# Mutating a minibinder against phosphoribosylglycinamide formyltransferase

The surface covered by this binder lay on phosphoribosylglycinamide formyltransferase from Opitutae, where helices ran beside a stretch of β-strand and a short loop. It presented a mixture of hydrophobic, polar and charged side chains.

Target sequence: MKLGFLASHGGSNMQAIIDQCLSGAIEGKPVILICNNPNAIAVERARDAQLTVEILNERTHADQDQLDRQMEKSLLEAGVDLVVLAGYMKKIGPTTLSTFSNRILNIHPSLLPKFGGQGMFGIRVHEAVVAAGESQSGATVHLIDNGYDQGKIIRQAMLKVDTSDTPAILQKRVLELEHILYPNTIAKIASGKIKLSVT

Starting binder, 79 residues: SKEKIKELLDQMLPKLEKKFGGQLSDEQFKQIEKILYKKANEYRIVDSDGEDNEEDNVEFVFEYALRLVRKFLKKRRRR

The two are predicted to dock like this:
Amino acid sequence: MKLGFLASHGGSNMQAIIDQCLSGAIEGKPVILICNNPNAIAVERARDAQLTVEILNERTHADQDQLDRQMEKSLLEAGVDLVVLAGYMKKIGPTTLSTFSNRILNIHPSLLPKFGGQGMFGIRVHEAVVAAGESQSGATVHLIDNGYDQGKIIRQAMLKVDTSDTPAILQKRVLELEHILYPNTIAKIASGKIKLSVT
Amino acid sequence: SKEKIKELLDQMLPKLEKKFGGQLSDEQFKQIEKILYKKANEYRIVDSDGEDNEEDNVEFVFEYALRLVRKFLKKRRRR
């Protein structure tokens, strides 16, 4: 199974997945990173792991439809079977969404459907969880079908929210959980234990 | 339940010791055991229906243990 990553910044989830591919825990091969920020840490991580790196942003393609077609082309030419979002902050265009239907994964740092939707990203998710007095939080791996957090839920991991958790502490705890859940879910997809199907 | 988590850890700890026992001190191994018992109570993997998946929870705890071992081995190499 060939993996194509999309990232904007650190790419720590991408790194966790690459590590599990190298160890053999994932029956998969990381092949490409598409990133919108040429100076992102994710770019350095991908190059160190000998992935193809492609920068796609408004400077490379001013027309969003052309950017979308180039993204699709690059993923197809790399032979990508599964697209893995690892902190990608841009919307995925309709051409790429259509071609990779049921083959685009994302991870969200909450127990979806709670604390999802527009504006719910990064620390804001954990601020909302703490402010609401939730006893549980976690992370959700789901499909992307419209460029947002609205696709089919594949797997979740839950953790107990501690009374001493600040949003920053909770964010770190959930990120540790993501680094295990996301690679483990991809491993099950690659082995056929989880099948990506619309039905 | 706490009993089920303890049983899972008791099955996995000998596997960790077999794989890494010569690379970690007894004190380091005890620290890993303590952290694993604590984290196994904090985390669980559920399917889309909210049901616990025992196999997934075993794999989850084991992967967390491997990350801890690599962290301790990295600290040892700095000397």

All structures and changes in binding described here were computed, not observed. Each candidate was made by mutating the best binder so far, the incumbent, and was compared with it. The first incumbent was the starting design, which could not be placed confidently on the target.

## Arginine 44 to lysine

This mutation in the binder's first strand was predicted to be neutral for binding. Lys44 formed a backbone hydrogen bond with the target's Met158, whereas Arg44 had no reliable placement. Such a bond needs no particular side chain, and the exchange conserved the positive charge. Arginine was retained.

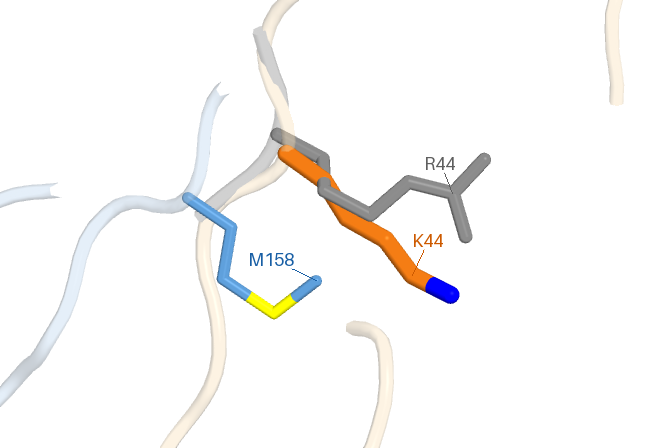
Arginine 44 to lysine near the target's Met158, with the old side chain gray, the new one orange and target residues blue, as in all close-ups. Throughout, dashed lines are the polar contacts of just the one model drawn; the discussion ignores those that don't recur across predictions.

## Glutamate 59 to arginine

Predicted affinity did not depart appreciably from the incumbent's after this charge reversal in the binder's third helix. The binder's position remained uncertain with either residue, so no contacts could explain the result. Glu59 stayed.

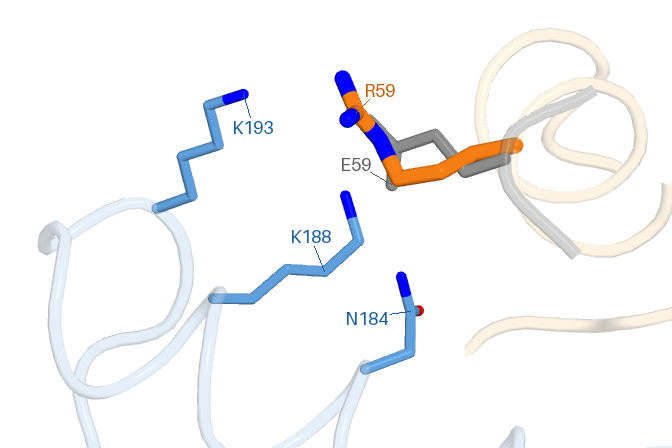
Glutamate 59 to arginine, with the target's Asn184, Lys188 and Lys193.

## Tyrosine 43 to tryptophan

With tryptophan in the loop preceding its first strand, the binder was expected to bind better, and this candidate became the incumbent. The previously uncertain pose became defined, with Trp43 resting against the target's Glu176, Leu177 and Ile180. The larger indole ring probably covered this partly hydrophobic helical surface more fully than tyrosine could.

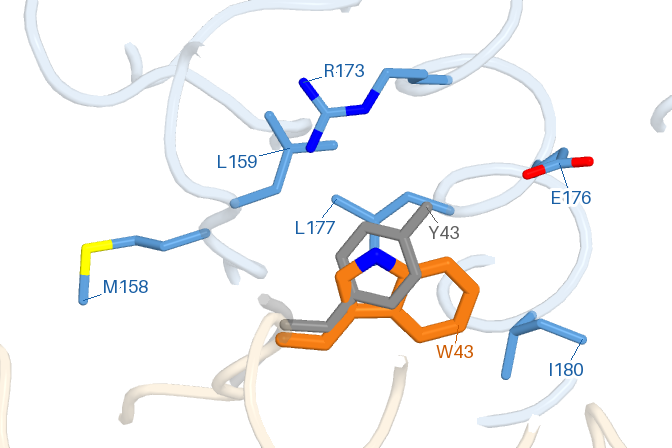
Tyrosine 43 to tryptophan, with target residues including Glu176, Leu177 and Ile180.

## Tyrosine 64 to phenylalanine

Removing this hydroxyl from the third helix left the modelled complex about as stable as before. Both rings lay against the target's Ile180, suggesting that the hydroxyl added little to a nonpolar contact. The mutation was not adopted.

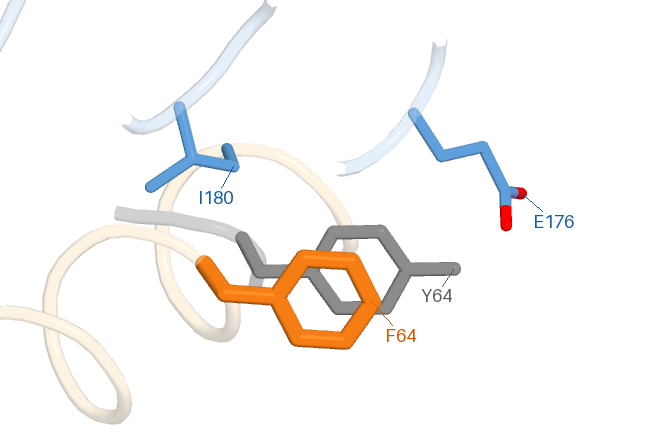
Tyrosine 64 to phenylalanine, with the target's Glu176 and Ile180.

## Glutamate 59 to tryptophan and tyrosine 64 to valine

Together, these third-helix mutations were a predicted loss for binding and were discarded. In the incumbent, Glu59 formed a salt bridge with the target's Lys188, and Tyr64 touched its Ile180; the candidate could no longer be placed reliably. Either the lost charge or the shorter side chain at position 64 could have been responsible.

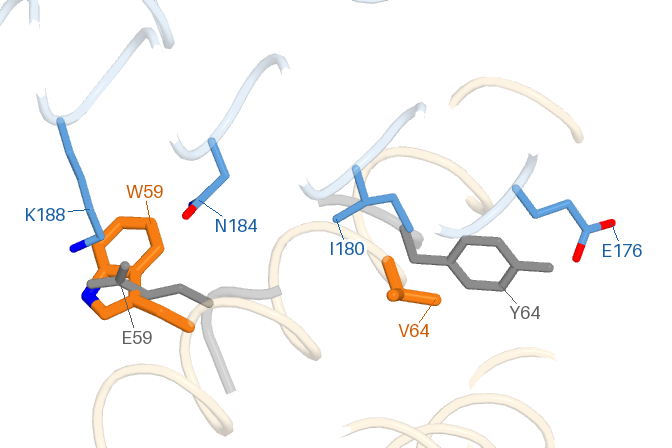
Glutamate 59 to tryptophan and tyrosine 64 to valine, with the target's Glu176, Ile180, Asn184 and Lys188.

## Lysine 39 to asparagine and aspartate 56 to glutamine

Computed affinity stayed near the incumbent's, and neither mutation was kept. In the second helix, Asn39 gave up lysine's salt bridge to the target's Glu176. In the third, Gln56 replaced aspartate's salt bridges to the target's Arg155 and Lys188 with a hydrogen bond to Arg155.

New salt bridges may have compensated: the binder's Lys71 and Lys74 paired with the target's Glu176 and Asp19, respectively. The binder's Ile45 also shifted from the target's Arg155 toward Ala157.

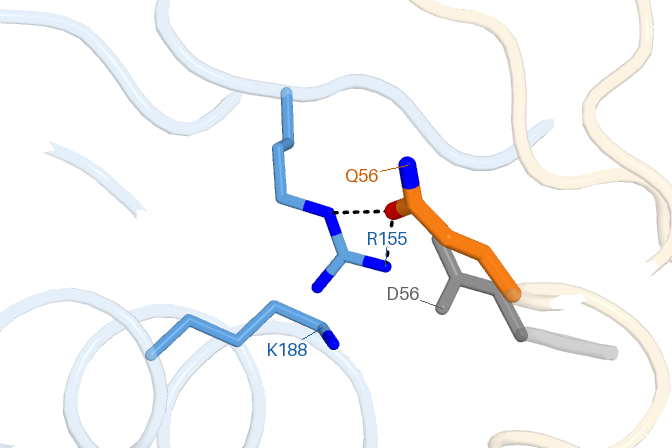
Aspartate 56 to glutamine, with the target's Arg155 and Lys188.

## Tyrosine 64 to leucine and arginine 67 to asparagine

With both third-helix mutations in place, the binder was predicted to bind better, and both were carried forward. Leu64 preserved the contact with the target's Ile180. Asn67 also lay against Ile180, but lost arginine's hydrogen bond and packing with the target's His179. The smaller side chains may have let the helix settle more comfortably, although the contacts did not explain the gain or identify its source.

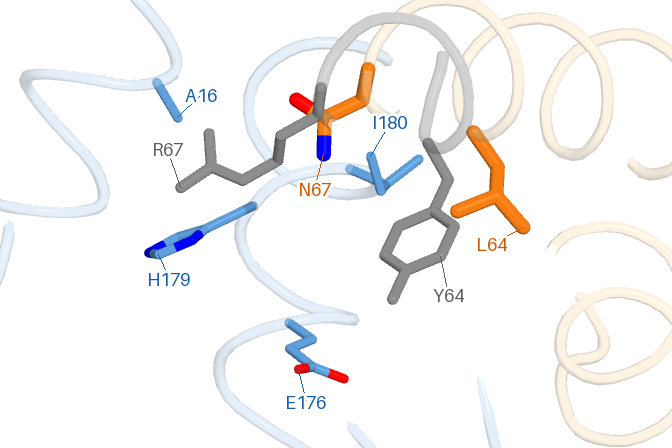
Tyrosine 64 to leucine and arginine 67 to asparagine, with the target's Ala16, Glu176, His179 and Ile180.

## Isoleucine 45 to valine and valine 46 to phenylalanine

This pair in the first strand left the complex's predicted stability essentially unchanged and was set aside. Ile45 had packed against the target's Arg155 and Ala157, whereas the shorter valine only grazed that area. Phe46 kept the backbone hydrogen bond to the target's Gln156, while its packing moved from Met158 to Gln156. The binder's Ser48 gained a backbone hydrogen bond and packing with the target's Ile154, perhaps offsetting the looser fit.

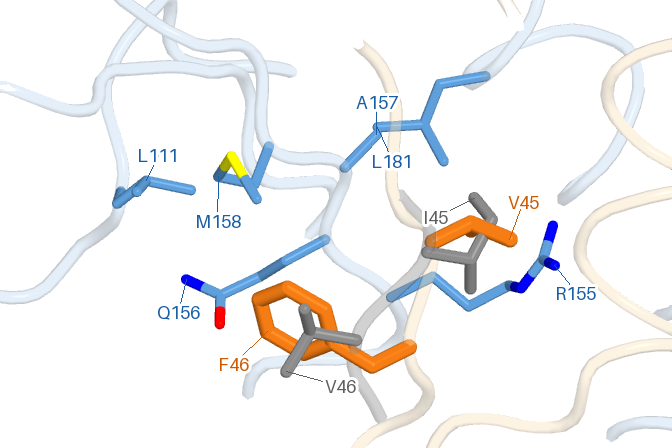
Isoleucine 45 to valine and valine 46 to phenylalanine, with target residues including Arg155, Gln156, Ala157 and Met158.

## Valine 46 to phenylalanine

Alone, this mutation was a computed loss for binding, so Val46 remained. Phenylalanine preserved both the backbone bond to the target's Gln156 and the packing on Met158, but the binder's Ile45 lost contact with the target's Arg155. The bulky ring may have disturbed its neighbor, a cost that valine at position 45 had apparently offset in the preceding candidate.

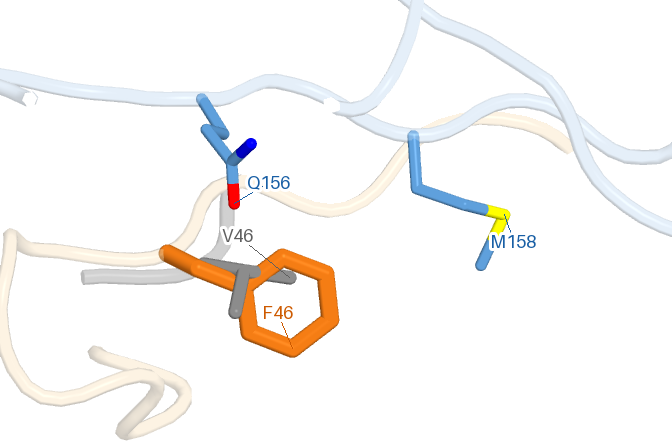
Valine 46 to phenylalanine, with the target's Gln156 and Met158.

## Tryptophan 43 to lysine and aspartate 56 to glutamate

Predicted affinity declined sharply from the incumbent's, and the candidate was dropped. Trp43 had covered the target's Leu159, Glu176, Leu177 and Ile180, and Asp56 had paired with its Arg155 and Lys188. After mutation, no dependable pose remained. Replacing a broad ring with a flexible, charged chain seemed the likelier cause, since glutamate conserved the charge at position 56, but the effects were not separated.

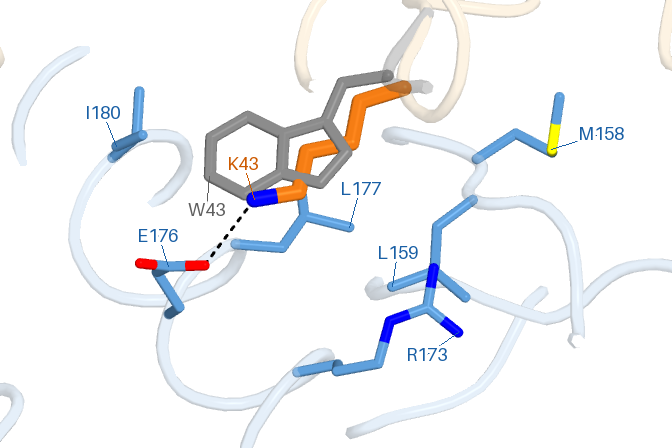
Tryptophan 43 to lysine, with target residues including Leu159, Glu176, Leu177 and Ile180.

## Serine 48 to glutamate and glutamate 63 to alanine

Carrying these mutations, the binder was expected to bind more tightly, and it replaced the incumbent. In the loop after the first strand, Ser48 had lacked a steady partner, and Glu48 just brushed the target's Ile153. In the third helix, Glu63 had only skimmed the target's Gln20, Ile180 and Asn184, whereas Ala63 packed against Asn184.

A small, helix-favoring residue may have allowed a closer fit, though either mutation could have contributed. The gain came despite the binder's Ile45 losing contact with the target's Arg155.

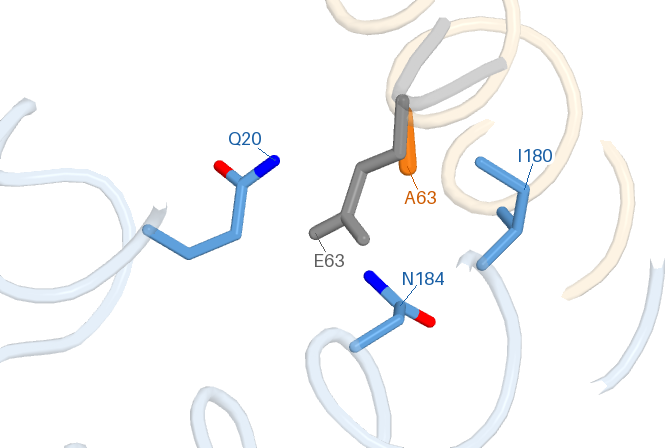
Glutamate 63 to alanine, with the target's Gln20, Ile180 and Asn184.

## Valine 46 to threonine

This strand mutation greatly destabilized the modelled complex and was rejected. Threonine kept the backbone bond to the target's Gln156 but lost valine's packing against that residue. The binder's Asp56 also lost its salt bridge to the target's Arg155, while its Glu48 gained one to the target's Lys152. Because threonine resembles valine in shape, the result suggested that polarity was costly here.

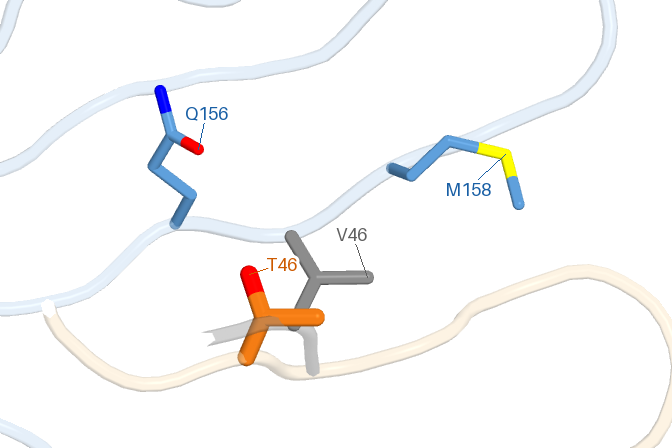
Valine 46 to threonine, with the target's Gln156 and Met158.

## Lysine 39 to methionine

This second-helix mutation was a predicted loss for binding, and lysine stayed. Methionine was similarly long but uncharged, and it found no lasting contact to replace the salt bridge with the target's Glu176. The charge probably mattered: when asparagine had been tolerated here in a double mutant, the binder's Lys71 had taken over that pairing.

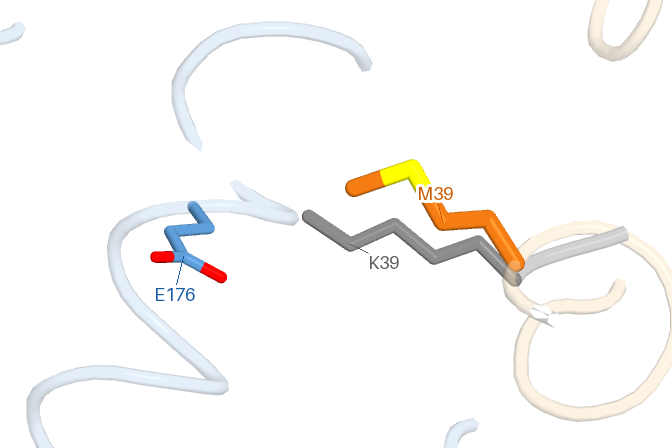
Lysine 39 to methionine, with the target's Glu176.

## Leucine 64 to serine

Computed affinity fell far below the incumbent's, so Leu64 was retained. Serine still touched the target's Ile180, and the contacts alone did not account for the decline. A small polar group presumably buried less nonpolar surface than leucine, tyrosine or phenylalanine, and may also have weakened the third helix.

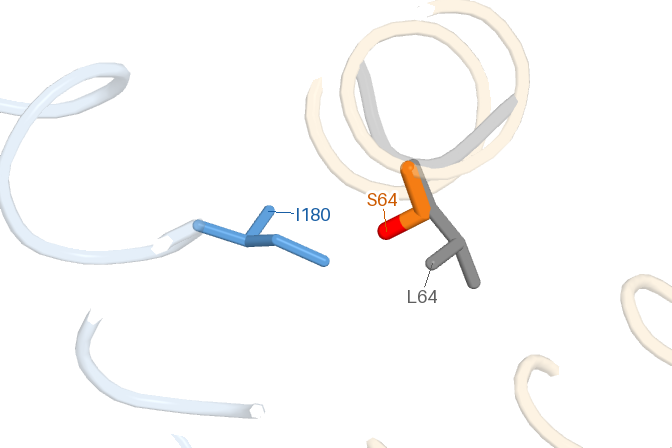
Leucine 64 to serine, with the target's Ile180.

## Arginine 70 to phenylalanine

With phenylalanine at this third-helix position, the binder was predicted to bind better and became the incumbent. Arg70 had hydrogen-bonded to the target's Gln20; Phe70 instead lay against its Ser23. Covering that helix with a rigid ring may have been worth more than a flexible side chain's hydrogen bond, for which water could compete.

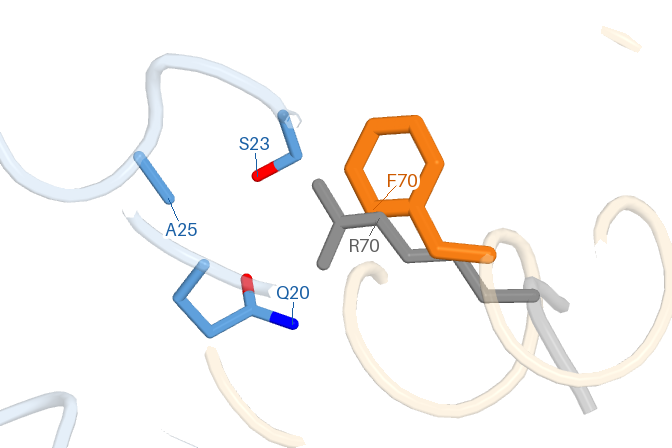
Arginine 70 to phenylalanine, with the target's Gln20, Ser23 and Ala25.

## Tryptophan 43 to arginine and phenylalanine 70 to lysine

These mutations strongly destabilized the predicted complex, and neither was kept. Arg43 still touched the target's Leu159 and Leu177, but lost Glu176 and Ile180 and brought positive charge near Arg173. Lys70 lost the contact with the target's Ser23 and found no stable substitute.

The binder's Phe60, Ala63 and Asn67 also lost packing against the target's Leu181, Asn184 and Ile180, respectively. A new backbone bond from binder Glu42 to target Lys160 and a salt bridge from binder Lys71 to target Glu176 evidently did not compensate. Lost aromatic packing and charge repulsion were both plausible causes.

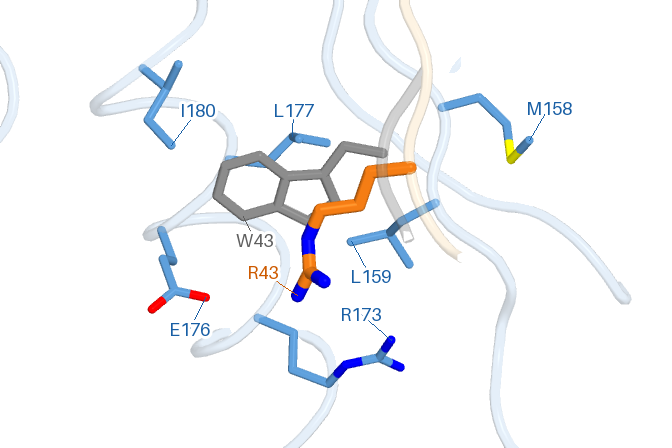
Tryptophan 43 to arginine, with target residues including Leu159, Arg173 and Leu177.

## Glutamate 42 to aspartate

Shortening this second-helix side chain was neutral for predicted binding. Both acids formed a salt bridge with the target's Arg173, suggesting that the pairing tolerated either length. The incumbent kept Glu42.

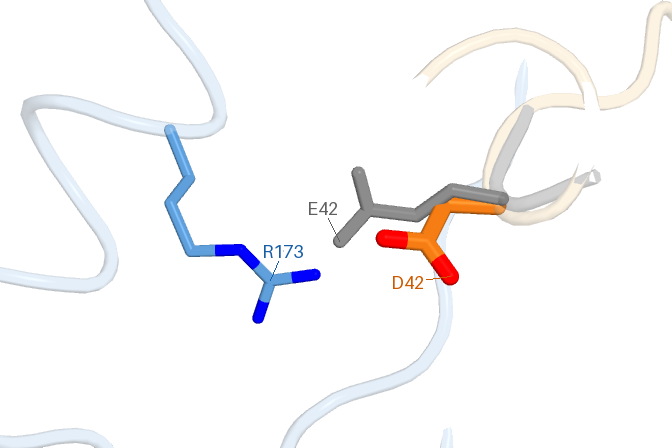
Glutamate 42 to aspartate, with the target's Arg173.

## Isoleucine 45 to valine, valine 61 to isoleucine and asparagine 67 to tyrosine

Predicted affinity improved on the incumbent's, and all three mutations were adopted. In the strand, Val45 packed against the target's Arg155, where isoleucine had touched Ala157. In the third helix, neither residue at position 61 contacted the target steadily, while Tyr67 extended asparagine's contact with the target's Ile180 to Ala16 and Gln20.

The binder's Glu59 exchanged a salt bridge with the target's Lys193 for a hydrogen bond to Asn184, which the binder's Phe60 now also touched. Tyrosine's reach across two target helices offered an attractive explanation, but no candidate isolated it.

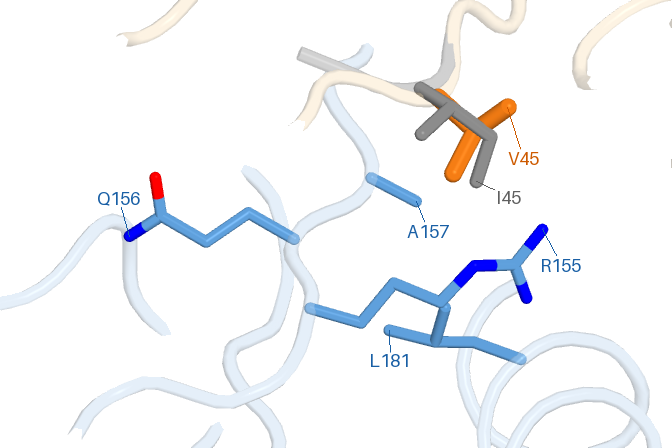
Isoleucine 45 to valine, with the target's Arg155, Gln156, Ala157 and Leu181.

## The resulting binder

That last candidate was the best overall, with a confident modelled interface and far better predicted binding than the starting design. It had acquired Trp43, Val45, Glu48, Ile61, Ala63, Leu64, Tyr67 and Phe70.

Final sequence: SKEKIKELLDQMLPKLEKKFGGQLSDEQFKQIEKILYKKANEWRVVDEDGEDNEEDNVEFIFALALYLVFKFLKKRRRR

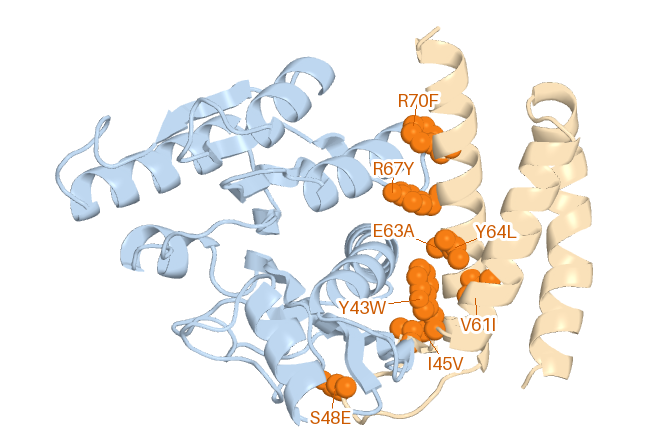
The final complex, with the target pale blue, the binder pale orange and side chains that differ from the start as orange spheres.

## What the predictions favored

The predictions favored broad nonpolar coverage around the target's Leu177 and Ile180, supplied by the binder's Trp43, Phe60 and Leu64. Aromatic rings at binder positions 67 and 70 extended the coverage to the target helix running from Ala16 to Ser23, while a small Ala63 fitted against the target's Asn184.

Binder residues 44 and 46 made backbone hydrogen bonds to the target's Met158 and Gln156, with compact, nonpolar valine preferred at position 46. Complementary charges surrounded this core: the binder's Lys39 and Lys74 faced the target's Glu176 and Asp19, an acid at binder position 42 faced Arg173, and the binder's Asp56 and Glu59 met the basic patch of Arg155 and Lys188.

The predictions argued against threonine or a lone change to phenylalanine at binder position 46, serine at 64, and removing the charge at 39 without compensation. Positive residues in place of Trp43 also accompanied large predicted losses, although they were tested only alongside other mutations.